Binder Variants Against Protein C10

The target is Protein C10, from Ixodoidea.

Target sequence: MSASICFKENFNSEKAKGALEDILAAFEHPENYARVQNAKDVAGNDMLKHMQVVFPLLTQIKMEVIENYGFTPDGEGVLQFAQLIRQLEREHPDVARLNAELRAQFIPPMVPPSLPDH

Starting minibinder sequence: LTLKELVKLVEELIDAAEEKVKHDPKFRRKAKALKREHKKWKRRYERARREFVRVGELTPAIAAKFANAKEALYMILLRTQLLMFAYDKANQ

Here is the predicted structure of the unmutated complex.
């Protein structure tokens, strides 16, 4: 990461909210939605296959969106974005809510821990 | 999705990634590093689980241990996915 322009240094909760909303909206764009739905149909109920077939499509869409916010369109940029979102969600419930909505596209929500049955 | 199921899913994905990249030493080393990190957090989860069963209630301290394991496992999952994505790009 040697680029001198770094919008991510000015990445605040308002930009985070916008980026997350843009990603969610991009998933709903008709061309993206059709491709993602087809991949989900191929994966079925197989969680591992979902991770291998659906995830690359969602990740590519996410890369294209976050590039508009100054992140490199590669794995490094995605990781930096994810780390910044985790930092911001601690103090910004709206960012946390949007991130949870985004995460739900990739993996089912976690259930609370419970004790074993008798 | 339970935390136990997340631990297992991450393990399975790392195994798939390791198989996928096994012939490229750079990618293989990265996959093995992810496997070591997953084993660390699997053990931490298992200890926290045993403590939860022993104590019989979800104390704030136990809840924090589960939350830390959850977030670490999500990050390992993402890194594993991105490793495979980068491998596919390199072999286009």
């Amino acid at each position: 990461m040697s680029a001198s322009i770094c919008f991510k240094e000015n990445f605040n909760s308002e930009k985070a909210k916008g980026a997350l909303e843009d990603i969610l909206a991009a998933f709903e764009h008709p061309e993206n939605y059709a491709r993602v739905q087809n991949a989900k149909d191929v994966a079925g109920n197989d969680m591992l296959k979902h991770m291998q077939v659906v995830f690359p499509l969602l990740t590519q869409i996410k890369m294209e969106v976050i590039e508009n916010y100054g992140f490199t369109p590669d794995g490094e940029g995605v990781l930096q974005f994810a780390q910044l979102i985790r930092q911001l969600e601690r103090e910004h419930p709206d960012v946390a809510r949007l991130n949870a909505e985004l995460r739900a596209q990739f993996i089912p929500p976690m259930v609370p821990p419970s004790l074993p049955d008798h | 999705l339970t935390l136990k199921e997340l631990v297992k899913l991450v393990e399975e994905l790392i195994d798939a990634a390791e198989e996928k990249v096994k012939h490229d030493p750079k990618f293989r080393r990265k996959a093995k590093a992810l496997k070591r990190e997953h084993k660390k957090w699997k053990r931490r989860y298992e200890r926290a689980r045993r403590e939860f069963v022993r104590v019989g209630e979800l104390t704030p301290a136990i809840a924090a241990k589960f939350a830390n394991a959850k977030e670490a496992l999500y990050m390992i999952l993402l890194r594993t996915q991105l490793l495979m994505f980068a491998y596919d790009k390199a072999n286009q």

Every structure and outcome here is a computed prediction, judged at the binding interface, and none is measured.

Round 1. We begin with Q81V, in the binder's third helix, where Gln81 rests against the target's Phe55. The predicted verdict is a gain, and this becomes the baseline. Val81 keeps that contact and adds the target's Pro56, which binder Phe85 gives up, while binder Leu78 reaches target Val78. A compact nonpolar side chain probably suits this hydrophobic patch better than a polar amide.

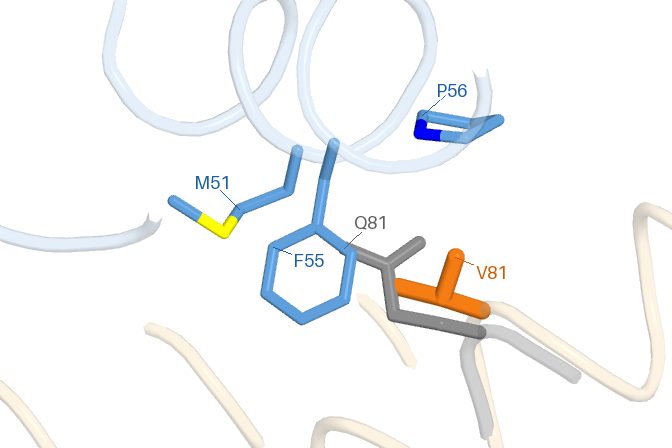
Q81V is shown near target Met51, Phe55 and Pro56, with the old side chain gray, the new one orange and the target's residues blue. These views use one predicted model apiece and draw its polar contacts as dashes; the discussion ignores those that don't recur across predictions.

Round 2. L3F changes the binder's first helix, where Leu3 lies against target Met110. Following L3F, the target is expected to be bound about as well as by the baseline, which stands. Phe3 meets the same methionine, so the larger ring seems to add little.

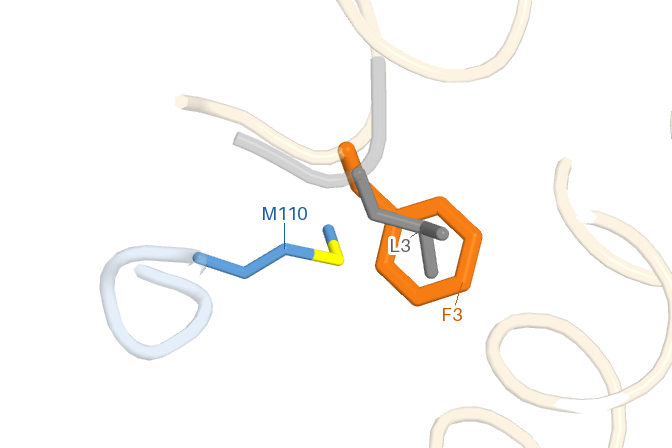
L3F is shown beside target Met110.

Round 3. E12Y+E71D changes first-helix Glu12, which touches target Leu48, and third-helix Glu71, which forms a salt bridge with target Arg103. The prediction is that this pair greatly weakens binding, so we keep the baseline. Tyr12 only grazes Leu48, and Asp71 loses the bridge and just brushes target Arg86. Binder Lys70 also ends up near the like-charged Arg103. The shorter acid may balance these positive charges poorly, but either mutation could be responsible.

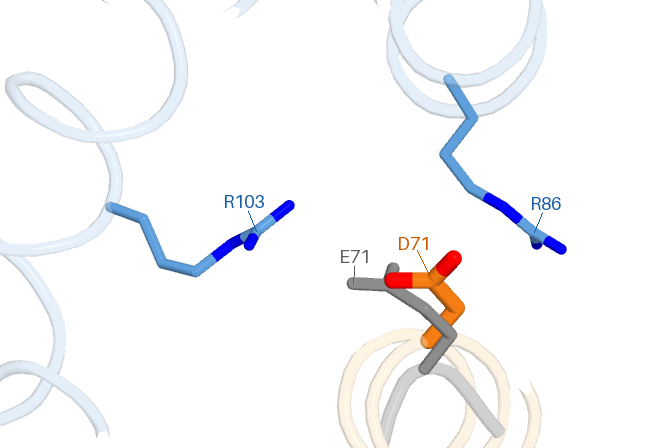
E71D is shown with target Arg86 and Arg103.

Round 4. Next is L1F+Y74R. At the binder's tip, Leu1 contacts target Ile107, Pro108 and Met110, and its backbone hydrogen-bonds to target Pro109 and Val111. Third-helix Tyr74 touches target Arg103, Ile107 and Met110. This variant roughly keeps its predicted affinity, and the baseline stays. Phe1 loses Ile107 but retains the backbone bonds, while Arg74 touches only the like-charged Arg103. The lost contacts may therefore be dispensable.

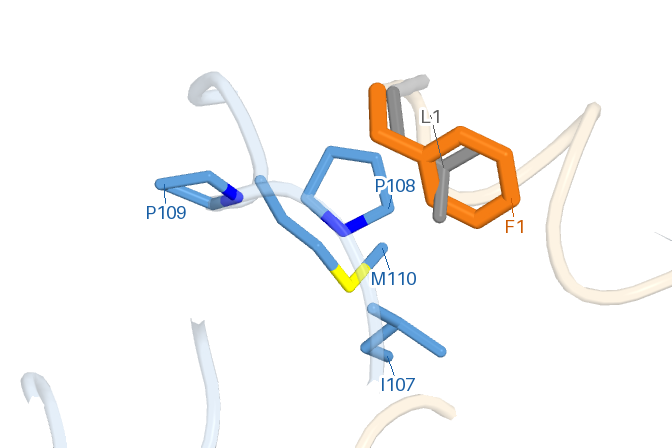
L1F is shown with target Ile107, Pro108, Pro109 and Met110.

Round 5. L82F replaces a third-helix leucine that nestles against target Gly75, Val78 and Leu79. Predicted binding goes down sharply, and the mutation is dropped. Phe82 keeps Gly75 but trades Val78 and Leu79 for target Thr59 and Asp74. The rigid ring probably cannot settle where the branched leucine fits.

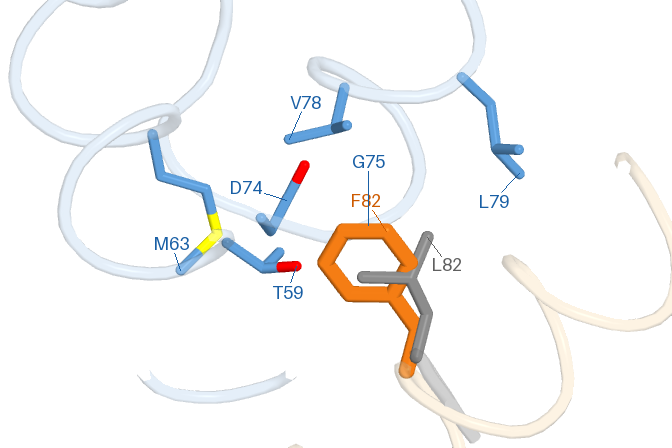
L82F is shown with target Thr59, Asp74, Gly75, Val78 and Leu79.

Round 6. Now Y74R comes alone, replacing the binder tyrosine that lies against target Arg103, Ile107 and Met110. Scored against the target, it shows essentially no change in computed affinity, so Tyr74 stays. Arg74 again touches only Arg103, and binder Glu71 loses its bridge to that residue. This suggests that losing the bridge does not by itself explain round 3.

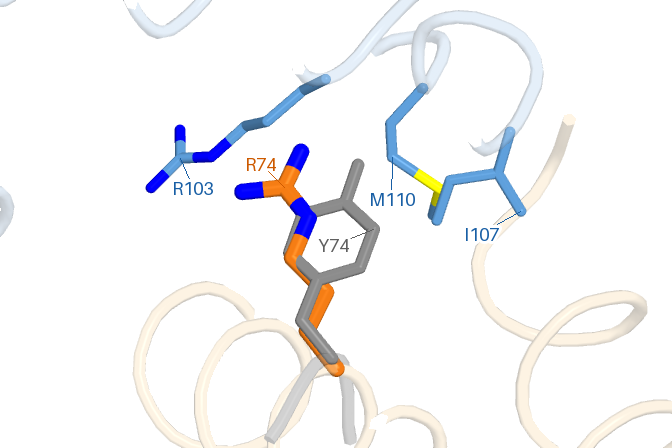
Y74R is shown with target Arg103, Ile107 and Met110.

Round 7. F52Y takes us to the binder's second helix, where Phe52 lies along target Pro113, Ser114 and Leu115. The computed verdict is neutral, and the baseline holds. Tyr52 touches the same loop residues, so the ring presumably does the work with or without a hydroxyl.

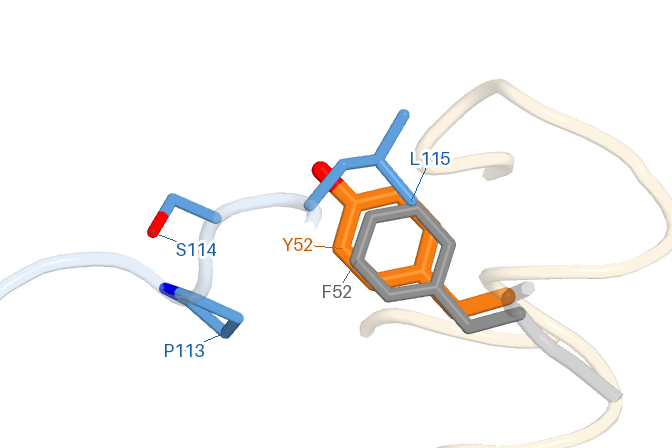
F52Y is shown with target Pro113, Ser114 and Leu115.

Round 8. G56S+L78F changes Gly56, in a binder loop that skims target Leu115, and third-helix Leu78, which contacts target Phe55, Val78 and Leu79. Following this pair, the target is expected to be bound less well than by the baseline, so neither is kept. Both new residues retain the old partners, but binder Leu82 loses Val78. Extra bulk at position 78 may disturb the packing, though this round cannot separate the mutations.

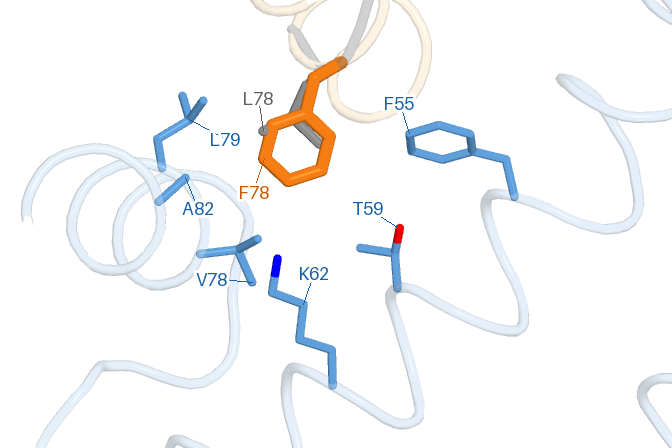
L78F is shown with target Phe55, Val78, Leu79 and Ala82.

Round 9. L82S returns to the binder leucine that sits against target Gly75, Val78 and Leu79. The prediction is that it greatly weakens binding, so Leu82 stays. Ser82 reaches only Gly75. Taken with the phenylalanine result, this suggests that the site needs nonpolar bulk of a particular shape.

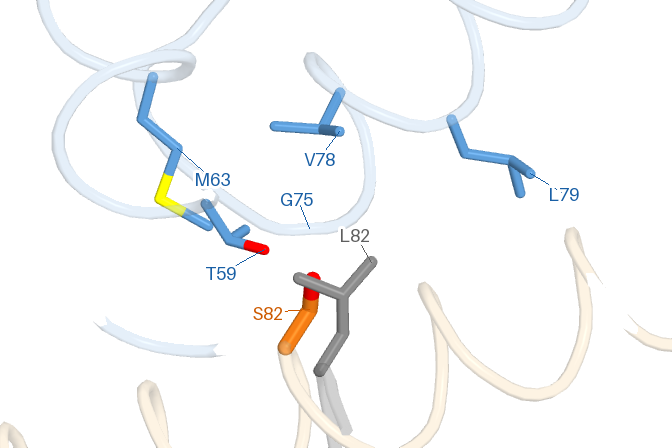
L82S is shown with target Gly75, Val78 and Leu79.

Round 10. M75Q changes a third-helix methionine in only glancing contact with target Leu79, Gln83 and Arg86. The M75Q variant keeps about the same modelled affinity and is not carried forward. Gln75 merely brushes Arg86. Such a loosely engaged position can probably accept a polar side chain at little cost.

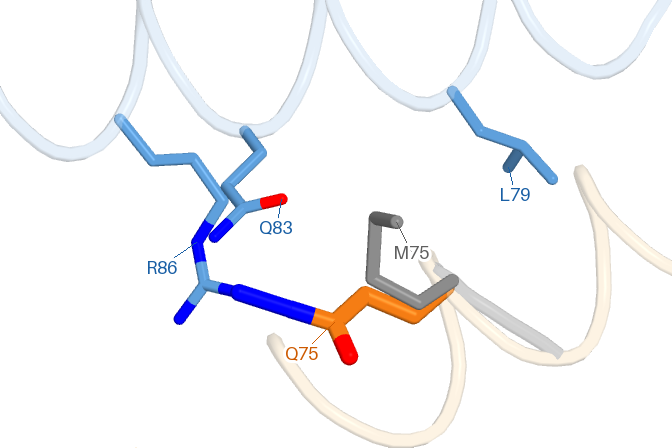
M75Q is shown with target Leu79, Gln83 and Arg86.

Round 11. L13Y is in the binder's first helix, where Leu13 leans on target Leu48 and Met51. Computed binding goes down, and we keep the leucine. Tyr13 holds both partners and adds target Gln52, but binder Leu78 loses target Phe55 as neighbouring contacts shift. The larger, more polar ring may nudge the helices out of their better fit.

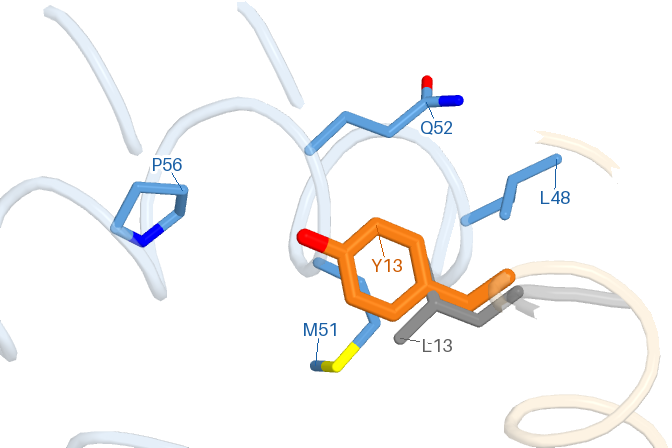
L13Y is shown with target Leu48, Met51, Gln52 and Pro56.

Round 12. L78F now appears alone, at the binder leucine touching target Phe55, Val78 and Leu79. Scored against the target, it shows a loss in predicted affinity and is set aside. Phe78 keeps those partners and adds target Ala82, so the contacts do not explain the loss, although crowding is plausible. This mutation could account for round 8 without G56S.

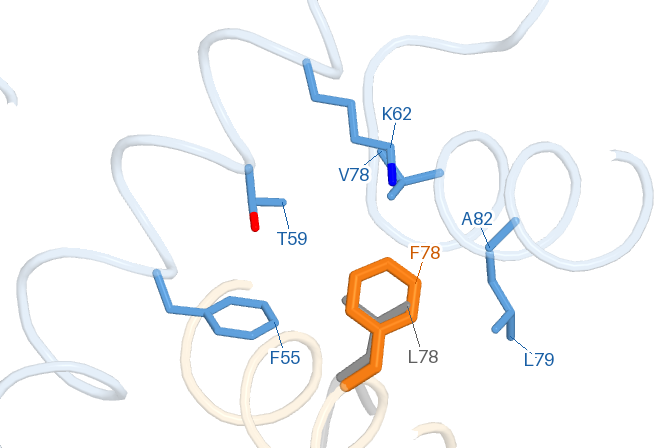
L78F is shown among target Phe55, Thr59, Lys62, Val78, Leu79 and Ala82.

Round 13. L1M+K70E changes the binder's Leu1, which lies along the target loop from Ile107 to Val111, and third-helix Lys70, which touches target Met110. The predicted verdict is a gain, and both mutations join Q81V in the baseline. Met1 loses Ile107 but keeps the other contacts and the backbone bonds, and Glu70 still touches Met110. An acid may suit the nearby target Arg103 better than lysine does, but neither mutation is tested alone, so the credit belongs to the pair.

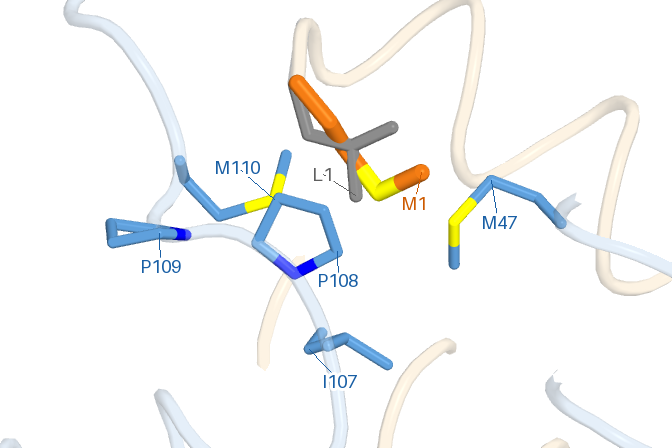
L1M is shown with target Met47, Ile107, Pro108, Pro109 and Met110.

Round 14. L77R+L82F changes two third-helix leucines: Leu77, against target Met51, and Leu82, against target Gly75, Val78 and Leu79. Following these mutations, the target is expected to be bound far less well than by the baseline, which stands. Arg77 adds target Phe55 and Ile107, while Phe82 trades Leu79 for target Thr59. L82F was already costly alone, so we cannot tell what the charge among nonpolar residues contributes.

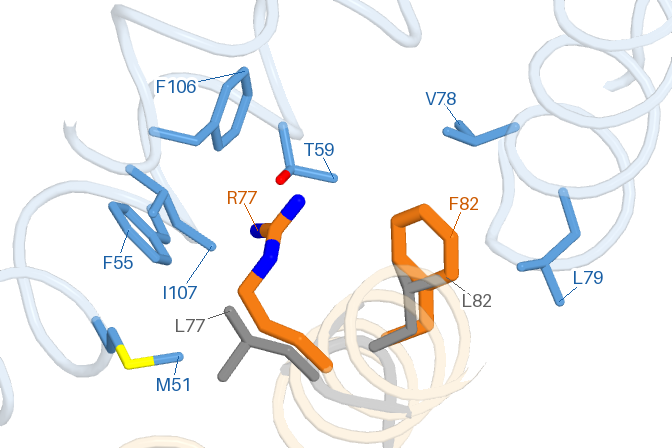
L77R+L82F is shown with target Met51, Phe55, Thr59, Val78, Leu79 and Ile107.

Round 15. L6P+L78Y changes first-helix Leu6, which touches target Met110, and binder Leu78, against target Phe55, Val78 and Leu79. The prediction is that binding weakens greatly, and both are dropped. Pro6 keeps Met110, and Tyr78 adds target Phe106 and a hydrogen bond to target Lys62. Binder Met1, however, loses its backbone bonds to the target loop, with binder Leu3 now bonding to target Pro109. Proline may distort the helix and tyrosine may crowd its site, in unknown shares.

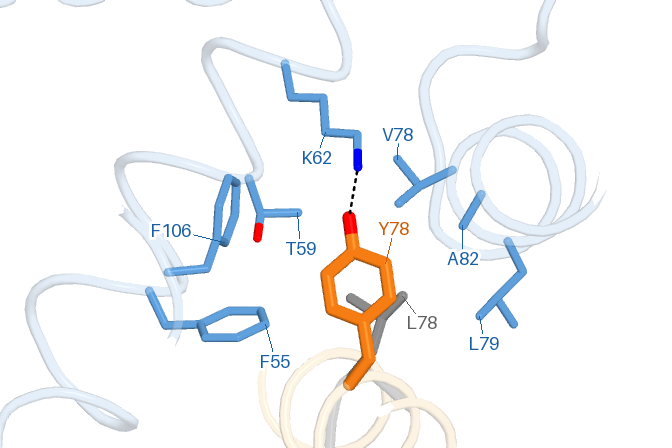
L78Y is shown with target Phe55, Lys62, Val78, Leu79 and Phe106.

Round 16. Y74T+L82Y changes binder Tyr74, now against target Arg103 and Ile107, and binder Leu82, against target Gly75, Val78 and Leu79. This variant loses a great deal of predicted affinity, and the baseline holds. Thr74 hydrogen-bonds to Arg103, and Tyr82 keeps the leucine's partners and adds target Thr59. Meanwhile, binder Leu78 loses Val78 and Leu79, and binder Val81 loses target Pro56. A ring at position 82 may be displacing its neighbours, though Y74T could contribute.

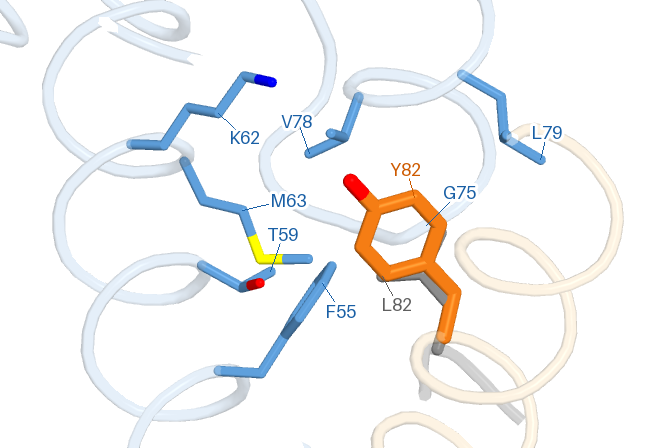
L82Y is shown with target Thr59, Gly75, Val78 and Leu79.

Round 17. F85M lies farther along the binder's third helix, where Phe85 touches target Gln60 and Met63. Predicted binding goes up, and the mutation enters the baseline. Met85 instead contacts target Pro56 and Thr59, and binder Tyr74 gains target Phe55. A flexible nonpolar chain probably follows this surface more closely than a rigid ring.

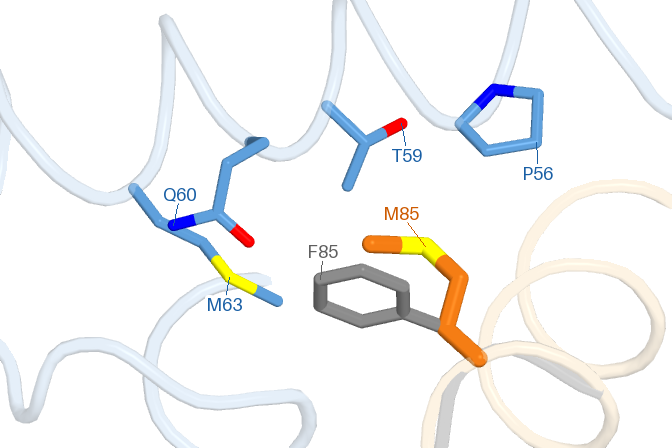
F85M is shown with target Pro56, Thr59, Gln60 and Met63.

Round 18. P60E changes a proline early in the binder's third helix that has no lasting contact with the target. Once scored, the variant shows no real change in computed affinity, so Pro60 stays. Glu60 finds no steady partner either, presumably because it is too far away.

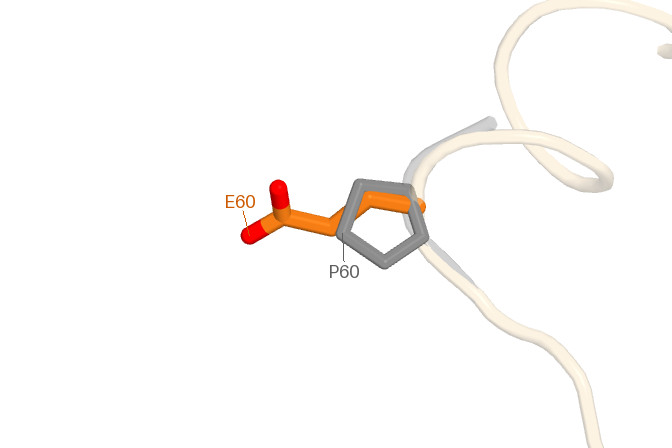
P60E is shown, with no target residue close enough to draw.

Round 19. K4I changes a first-helix lysine that makes no consistent contact with the target. The predicted verdict is neutral, and the baseline is unchanged. Ile4 is equally unengaged, which suggests that added hydrophobicity needs a surface to meet before it can help.

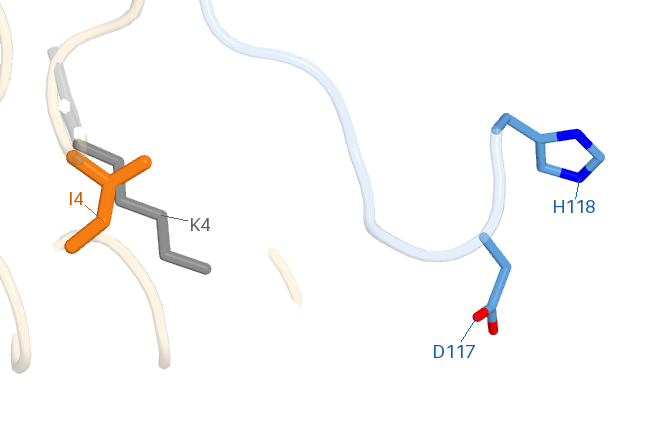
K4I is shown with target Asp117 and His118.

The best design in the series is L1M+K70E+Q81V+F85M, which ranks far above the start and has a confidently predicted interface.

Final sequence: MTLKELVKLVEELIDAAEEKVKHDPKFRRKAKALKREHKKWKRRYERARREFVRVGELTPAIAAKFANAEEALYMILLRTVLLMMAYDKANQ

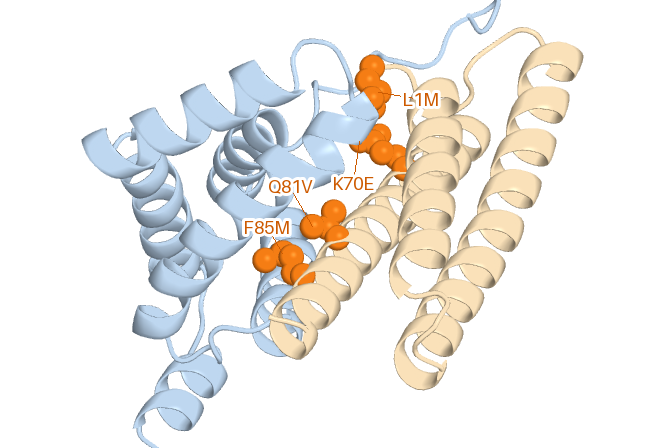
The whole final complex is shown with the target pale blue, the binder pale orange and the side chains that differ from the start as orange spheres.

So what does this target want? The predictions favor a closely fitted, nonpolar face on the binder's third helix, covering target Phe55, Pro56, Thr59, Gly75, Val78 and Leu79. That means leucine at binder positions 78 and 82, compact valine at 81 and flexible methionine at 85. Alongside them, binder Leu9, Leu13 and Leu77 cover the patch around target Met51.

The favored design also holds the target's loop from Pro108 to Leu115, through backbone hydrogen bonds at binder position 1, nonpolar side chains at 3 and 6, and an aromatic ring at 52. Binder Glu70 and Glu71 both form salt bridges with target Arg103 in the final model, and Glu71 also pairs with target Arg86, though neither acid's contribution is isolated. Binder positions 3, 4, 52, 60, 74 and 75 accept the substitutions tried without predicted benefit.

Above all, the predictions argue against a ring or a small polar residue at binder position 82. They also disfavor rings at 78 and tyrosine at 13. Proline at 6, tyrosine at 12, aspartate at 71, threonine at 74 and arginine at 77 deserve caution, although each appears only in a pair. Overall, the predictions favor side chains that fit the target's hydrophobic surface over larger ones that simply touch more of it.